# Fitting a nanobody to a patch of rings and charges

How does a binder cover an aromatic patch while satisfying the charged side chains around it? That is the problem posed by this site on a bacterial CdiA-CT RNase A domain-containing protein from Gammaproteobacteria. Every structure and binding effect described here is computed, not measured.

The target sequence is: MRMRNKAAALAALLSATVLTAHAVEPCANLVTVQMSAIPEMNADSGGHLAAHVPGVRPPPGFSQYGRTLFWDAQAWREAFDRLSRQPNPLYCPEPAANGSEAARTLQWQYFARQCTAADGNGMCTAGHDIQVNAVQIVMRRINNRWVVYTAYPTPN

Our starting nanobody is: QLQLVESGGGLVQAGGSMRLSCAASGTITDYRMGWHRQAPGKQRELVARIYESLTVYDDSVKGRFTISRDNTKNTVYLQMNSLKVEDTAVYYCAARKRLGMSSSRTSKTYWGQGTQVTVSS

Computed backbone of the complex, before any changes:
């Protein structure tokens, strides 16, 4: 009876430890997500956020042409900060396989830019302002780290 | 450097109306203008923005508040109707210059000092 109680207590402690070890941080609290949220650094993490941020060169194979862009880099920062303050946070679970995604649509009335021309580097050179009512933010597990994969304003 | 001065705040009964003004020290034509508010213990939150003829509103004020601008007077207005106690806050005018699509420069947001709006039941 003493050994059963100690064994049951050990099993309960191991179960509680496993549950607490799987408690995940919100995606926005992860350092790899925070670093990849900097538009100029995102491509080094394997994302293409820069394809949606004016004035930031998109990675090879991507263009801002035909895309809805944030109004500017500060508009993206505001969207990312709003994600981090959601009452029900977006979680980036561990462990997860590479290629796993976590995503959130934020309801947010905002201005965005529709790109209608780009240069040879895929940087937008012309467009017009539009109203949008949401922002899509996508996290992806790349090289065993969660990163911002892409994000974009969503038109009405 | 653009300076912004809000006016028109004060005490108003619920269901009432109030108009805020934001006078800018220079030309606002190429600026996105906006109103934000901060209630005690809360973060500063968007109320409305205007650029040229485009406007957006936070859902909590849509249909009750109207943002407008007069570029010849370098002034932005916020008409607030059907006021609720929940609208009680310090209201801030904001301006951010619209940069070109390929500009790598960062546009700074200019803020006014704020005007208190208090809605009593």
């Amino acid at each position: 009876m003493r050994m059963r109680n100690k064994a049951a207590a050990l099993a309960a402690l191991l179960s509680a430890t496993v549950l607490t070890a799987h408690a995940v941080e919100p995606c926005a609290n992860l350092v790899t997500v925070q670093m990849s949220a900097i538009p100029e650094m995102n491509a080094d993490s394997g994302g293409h956020l820069a394809a949606h941020v004016p004035g930031v060169r998109p990675p090879p194979g991507f263009s801002q042409y035909g895309r809805t862009l944030f109004w500017d880099a500060q508009a993206w920062r505001e969207a990312f900060d709003r994600l981090s303050r959601q009452p029900n946070p977006l979680y980036c679970p561990e462990p997860a396989a590479n290629g796993s995604e976590a995503a959130r649509t934020l309801q947010w009335q905002y201005f965005a830019r529709q790109c209608t021309a780009a240069d040879g580097n895929g940087m937008c050179t012309a467009g017009h302002d539009i109203q949008v009512n949401a922002v899509q933010i996508v996290m992806r597990r790349i090289n065993n780290r969660w990163v911002v994969y892409t994000a974009y304003p969503t038109p009405n | 450097q653009l300076q912004l001065v809000e006016s028109g705040g004060g005490l108003v009964q619920a269901g009432g109306s109030m108009r805020l003004s934001c006078a800018a020290s220079g030309t606002i034509t190429d600026y996105r203008m906006g109103w934000h508010r901060q209630a005690p213990g809360k973060q500063r939150e968007l109320v409305a923005r205007i650029y040229e003829s485009l406007t957006v509103y936070d859902d909590s004020v849509k249909g009750r508040f109207t943002i407008s601008r007069d570029n010849t007077k370098n002034t932005v207005y916020l008409q607030m109707n059907s006021l609720k106690v929940e609208d009680t806050a310090v209201y801030y005018c904001a301006a951010r210059k619209r940069l070109g699509m390929s500009s790598s420069r960062t546009s700074k947001t200019y803020w006014g000092q704020g005007t208190q709006v208090t809605v009593s039941s």

Numbering runs sequentially along each chain rather than following an antibody scheme. The target offers the rings of W71, Y110 and F111, bordered by acidic D72, E78 and D129 and basic R113. The nanobody meets them with all three of its binding loops, CDR1 to CDR3. Each round mutates the current lead, the best design so far, and is judged against it.

## Round 1: K97->S

We begin in CDR3 with K97->S, which is predicted to diminish binding. Lysine and serine both only graze target W71, so direct contacts explain little. The effect may be indirect, since the neighbouring binder R96 loses its salt bridge to target E78, and binder R98 no longer rests against target R113. We keep the starting design.

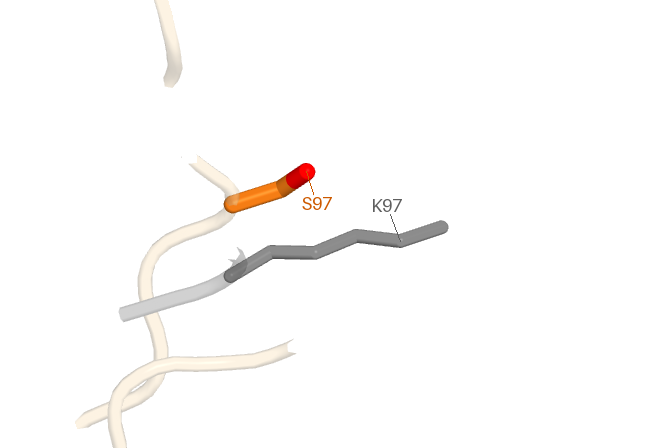
K97->S, with the old side chain gray and the new one orange; target residues, blue in close-ups, are too distant to be drawn here. Here and below, any dashes link polar atoms that lie close in one sampled model; a bond that most other predictions lack is treated as absent in the text.

## Round 2: M101->W

With M101->W, also in CDR3, predicted binding is essentially unchanged. Methionine lies against target R113, C124 and A126 and makes a backbone-to-backbone hydrogen bond with target G55. Tryptophan reaches target T125 and G127 as well, but gives up that bond. The gain and loss may cancel, and methionine stays.

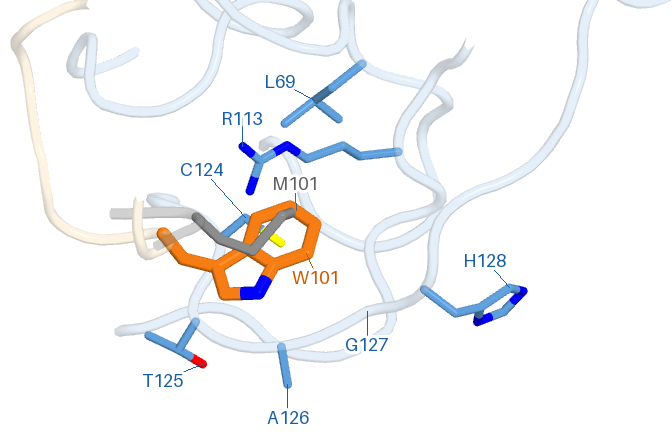
M101->W beside target L69, R113 and the stretch from C124 to H128.

## Round 3: L54->N/R98->F

The pair L54->N/R98->F scores far below the current lead. Beforehand, binder L54 in CDR2 sits against target F111 and D129, while binder R98 in CDR3 lies along target W71 and R113 and forms a salt bridge with D129. The variant cannot be placed reliably. Losing either the hydrophobic leucine or the charge pair could be responsible, and we keep neither mutation.

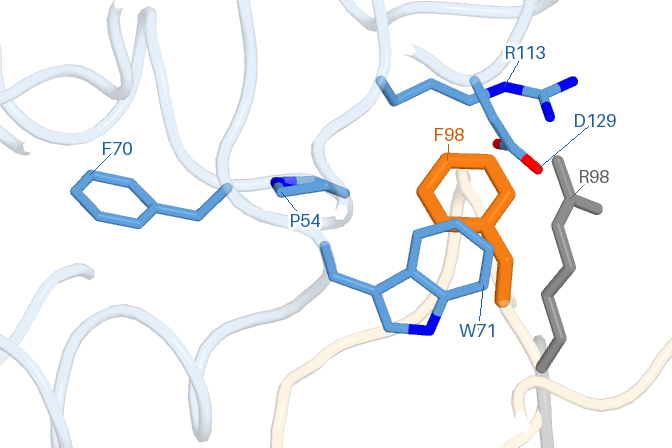
R98->F among target P54, F70, W71, R113 and D129.

## Round 4: Y51->F/M101->L

Next, Y51->F/M101->L is predicted to boost binding. In CDR2, the ring at 51 sheds its hydroxyl, keeps target F111 and D129, and adds W71. Leucine at 101 preserves methionine's contacts. Nearby, binder R32 settles against target Y110, and binder R49 gains a hydrogen bond to the backbone of target Q109. A snugger nonpolar fit is plausible, though we cannot divide the credit. Both mutations enter the current lead.

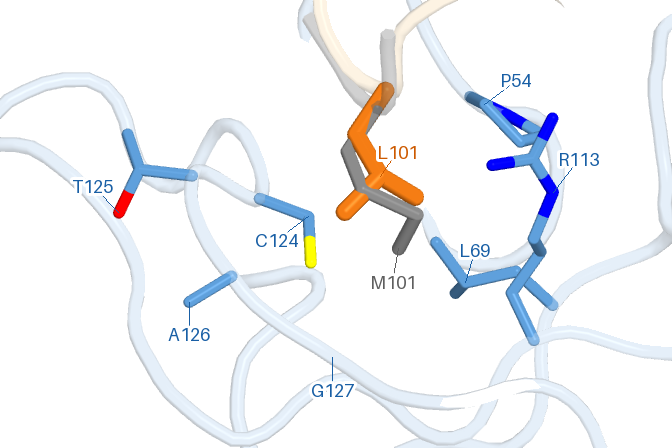
M101->L near target P54, L69, R113 and C124 through G127.

## Round 5: F51->R/L101->Y

With F51->R/L101->Y, the modelled interface deteriorates sharply. Arginine gains a salt bridge to target D129 but loses W71, while tyrosine spreads onto target T125 and G127. Binder R32 and R49 stop nestling against target Y110, and R49 loses its bond to target Q109. The added contacts apparently cannot repay a disturbed aromatic patch, so we drop the pair.

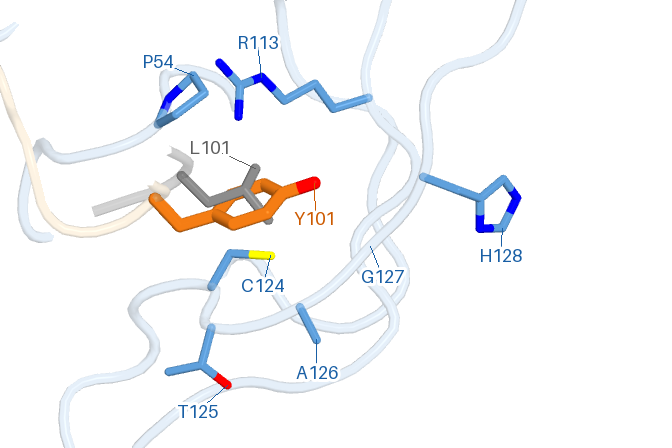
L101->Y with target P54, R113 and C124 through H128.

## Round 6: K97->M/L101->N

The K97->M/L101->N variant is expected to be a much weaker binder. It has no dependable bound arrangement, so we know only the old contacts: binder K97 brushes target W71, and binder L101 covers target R113, C124 and A126. Polar asparagine may suit that surface poorly, or the mutation at 97 may unsettle the loop. The current lead stands.

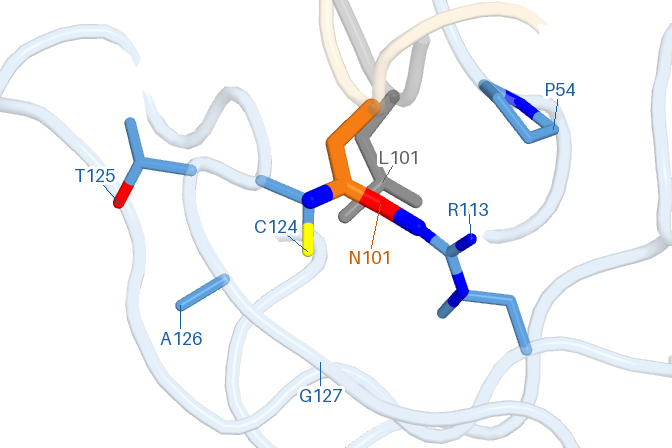
L101->N alongside target P54, R113 and C124 through G127.

## Round 7: L54->E/Y57->Q

In CDR2, L54->E/Y57->Q is predicted to diminish binding greatly. In the current lead, binder L54 spans target F111, D129, I130 and Q131. Glutamate keeps F111 and hydrogen-bonds to Q131, but covers less surface and brings a negative charge near D129, which probably costs it. Position 57 only skims target Q109 in either form, although its mutation could also contribute. We discard both.

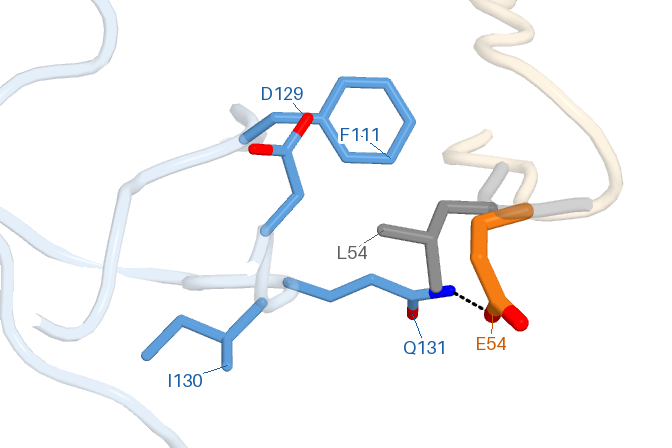
L54->E facing target F111, D129, I130 and Q131.

## Round 8: Y57->D/R98->P

Y57->D/R98->P scores far below the current lead and is set aside. Without a trustworthy placement, we can reason only from chemistry. Proline cannot reproduce arginine's salt bridge to target D129, and it restricts the CDR3 backbone. Aspartate replaces a ring that hardly meets target Q109 but might support the nanobody's own structure.

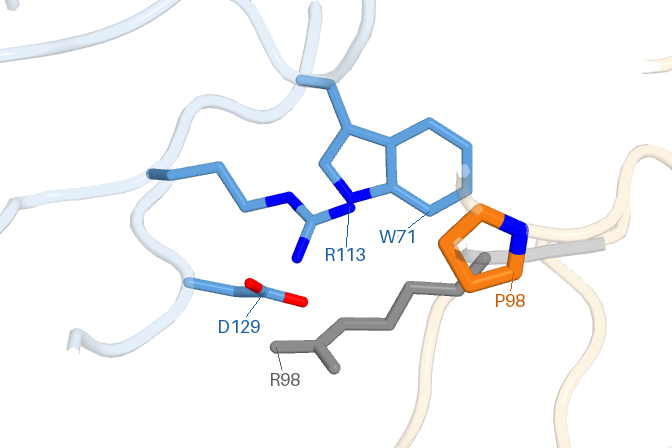
R98->P, laid onto the earlier design's pose, with target W71, R113 and D129.

## Round 9: R98->H

R98->H alone is expected to give a much weaker binder. Histidine still lies against target W71 and R113, but the salt bridge to target D129 becomes a hydrogen bond. Because histidine is shorter and mostly neutral, we can infer that reaching D129 with a positive charge matters, even with the target's positive R113 close by. Arginine stays.

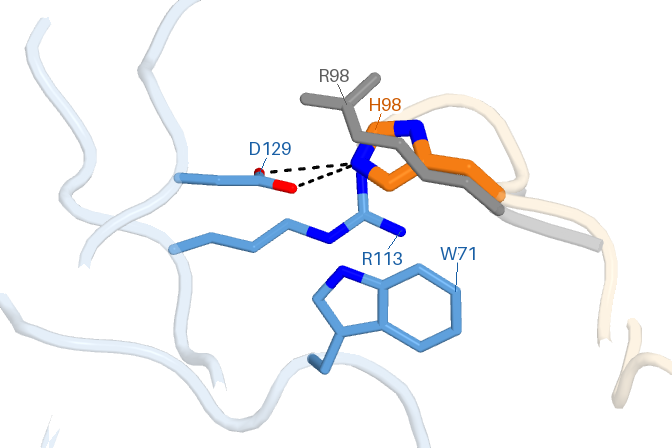
R98->H next to target W71, R113 and D129.

## Round 10: R98->G

With R98->G, predicted binding falls steeply, and no reliable complex emerges. Glycine has no side chain to lay along target W71 or pair with target D129, and it may loosen the loop. Two single mutations now point to the value of binder R98, which we retain.

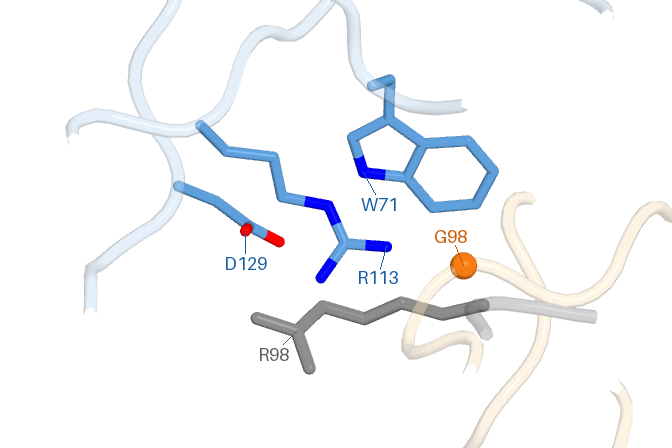
R98->G, superimposed on the earlier design's pose, beside target W71, R113 and D129.

## Round 11: R49->L/L101->S

Under R49->L/L101->S, the modelled interface deteriorates severely. Leucine at 49 still meets target Y110 and F111, but forfeits arginine's salt bridge to target E78 and its bond to target Q109. Serine at 101 hydrogen-bonds to the backbone of target C124 yet no longer covers R113 or A126. Either loss could matter, and neither mutation goes forward.

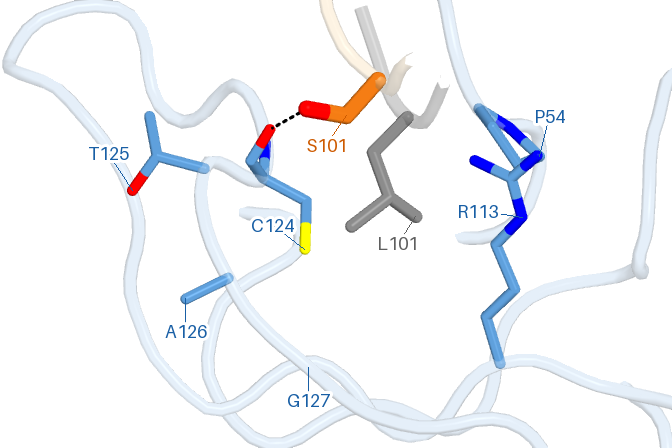
L101->S near target P54, R113 and C124 through G127.

## Round 12: R32->I/S102->Y

R32->I/S102->Y scores above the current lead and replaces it. In CDR1, isoleucine keeps target W71 and F111 while giving up arginine's contact and hydrogen bond with Y110. In CDR3, where serine scarcely reaches the target, tyrosine leans on target M123 and T125 and hydrogen-bonds to D119. Binder D59 gains a hydrogen bond to target Q109, although binder R96 loses its bridge to target E78. The benefit could come from removing a charge among the rings, from tyrosine's reach, or both.

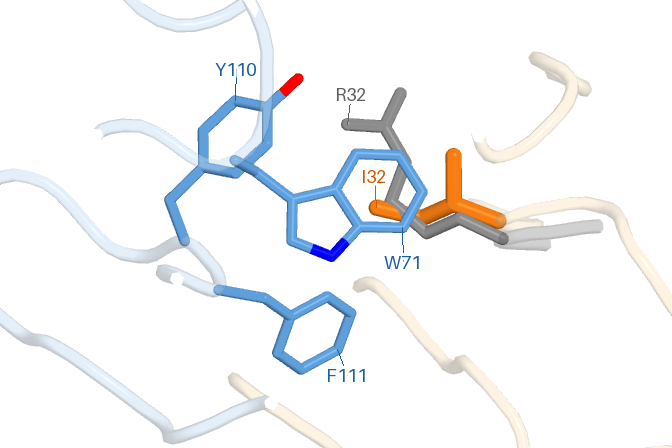
R32->I at target W71, Y110 and F111.

## Round 13: F51->Y/Y102->S

F51->Y/Y102->S restores two starting residues and scores about level with the current lead, which we keep. Either ring at 51 meets target W71 and F111. Serine surrenders tyrosine's contacts at 102, while binder R96 regains target E78. This hints that the mutations at 32 and 101 matter more than their partners, though the two reversions could offset each other.

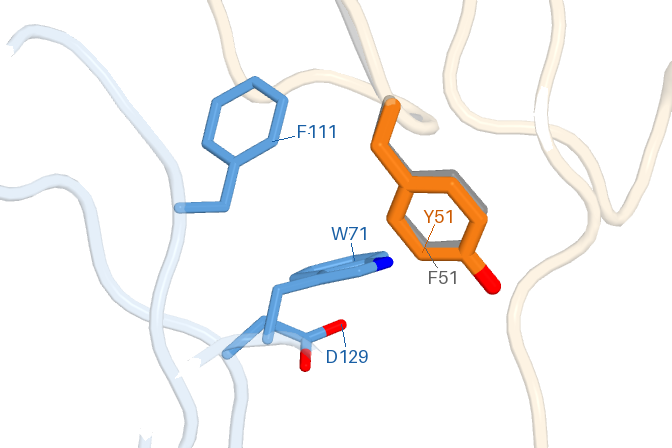
F51->Y beside target W71, F111 and D129.

## Round 14: R96->Q/K97->D

R96->Q/K97->D is predicted to diminish binding drastically. In the current lead, binder R96 forms a salt bridge with target D72, hydrogen-bonds to Y110, and lies against W71 and Q74. The variant has no credible placement. Trading two positive side chains for a neutral and a negative one probably suits this acidic region badly, so we reject the pair.

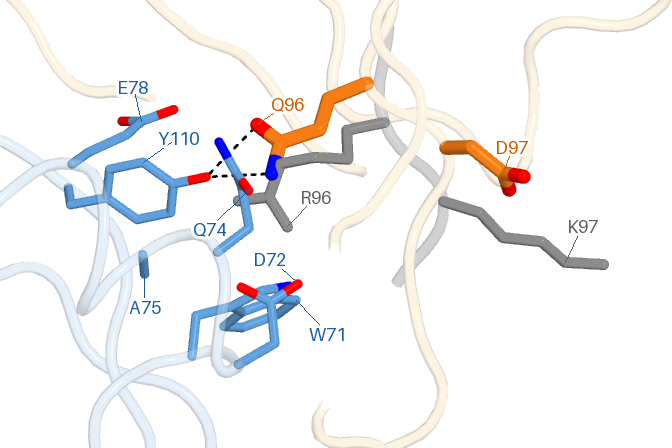
R96->Q/K97->D with target W71, D72, Q74, A75, E78 and Y110.

## Round 15: T55->I

T55->I, in CDR2, leaves predicted binding much as it is. The backbone hydrogen bond with target Q131 survives, which may explain why the side chain makes little difference. Small shifts elsewhere, including binder I32 slipping off target W71, have no clear net effect. Threonine remains.

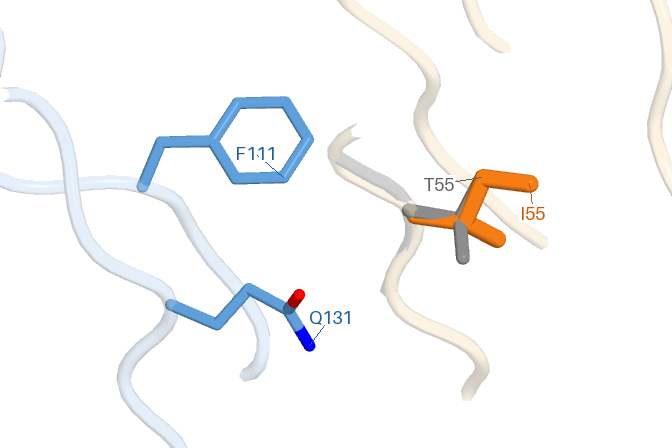
T55->I near target F111 and Q131.

## Round 16: I32->M

With I32->M, the modelled interface improves. Isoleucine reaches target W71 and F111, and the longer, more flexible methionine adds Y110. Binder R96 also recovers its salt bridge to target E78. This mutation stands alone, so it earns the credit, probably by spanning the rings as the original arginine does but without the charge. It joins the current lead.

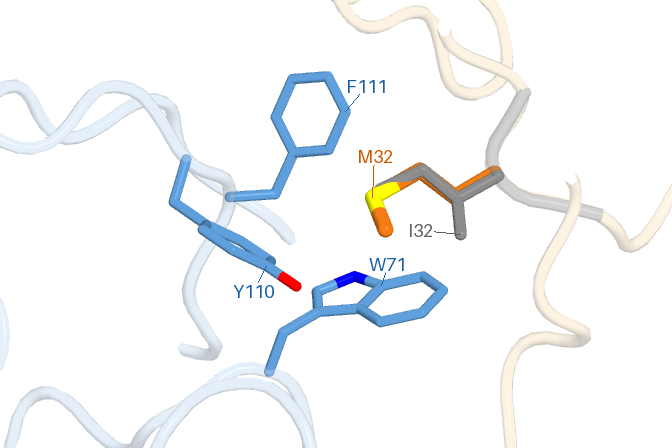
I32->M among target W71, Y110 and F111.

## Round 17: G100->P/T106->V

In CDR3, G100->P/T106->V scores about the same as the current lead. Neither glycine nor proline at 100 engages the target consistently, and valine at 106 loses only a glancing contact with target R77. Both positions seem peripheral, and the mutations are not adopted.

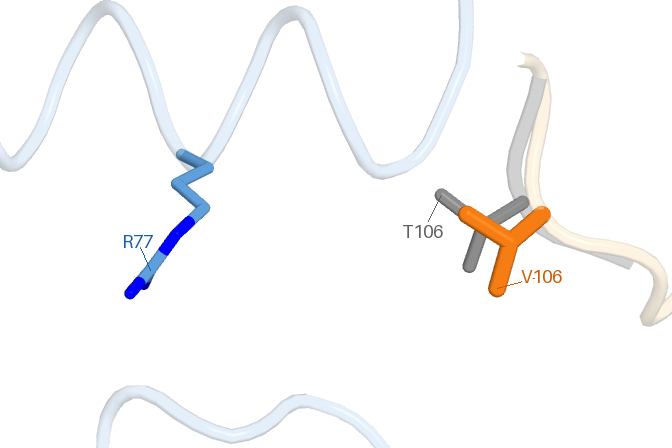
T106->V beside target R77.

## What this target wants

The best design overall comes from round 16. It carries R32->M/Y51->F/M101->L/S102->Y and is expected to be a much stronger binder than the start, with a confidently modelled interface.

Its sequence is: QLQLVESGGGLVQAGGSMRLSCAASGTITDYMMGWHRQAPGKQRELVARIFESLTVYDDSVKGRFTISRDNTKNTVYLQMNSLKVEDTAVYYCAARKRLGLYSSRTSKTYWGQGTQVTVSS

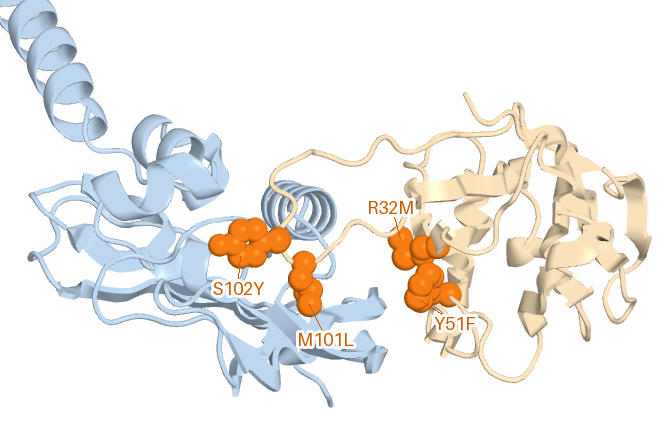
The final complex, with the target pale blue, the binder pale orange and the side chains that differ from the start as orange spheres.

The predictions favor hydrophobic cover for the target's W71, Y110 and F111. On the binder, that means methionine at 32, an aromatic ring at 51 and leucine at 54, beside the untested V56. At binder 101 they favor a sizeable nonpolar side chain such as leucine, with the backbone bonded to target G55. The case for tyrosine at 102 is less clear, and positions 55, 100 and 106 tolerate the mutations tried.

Around the rings, the predictions favor binder arginines that meet the target's acids: R49 with E78, R96 with D72 and E78, and R98 with D129. The evidence is firmest for R98, since the other two change only in pairs. Avoid removing these arginines or trimming binder K97 to serine. Paired mutations also counsel against arginine at 51, an acid at 54 and small polar residues at 101. In these models, the binder does best with nonpolar side chains over the rings and long, positive ones reaching the acidic rim.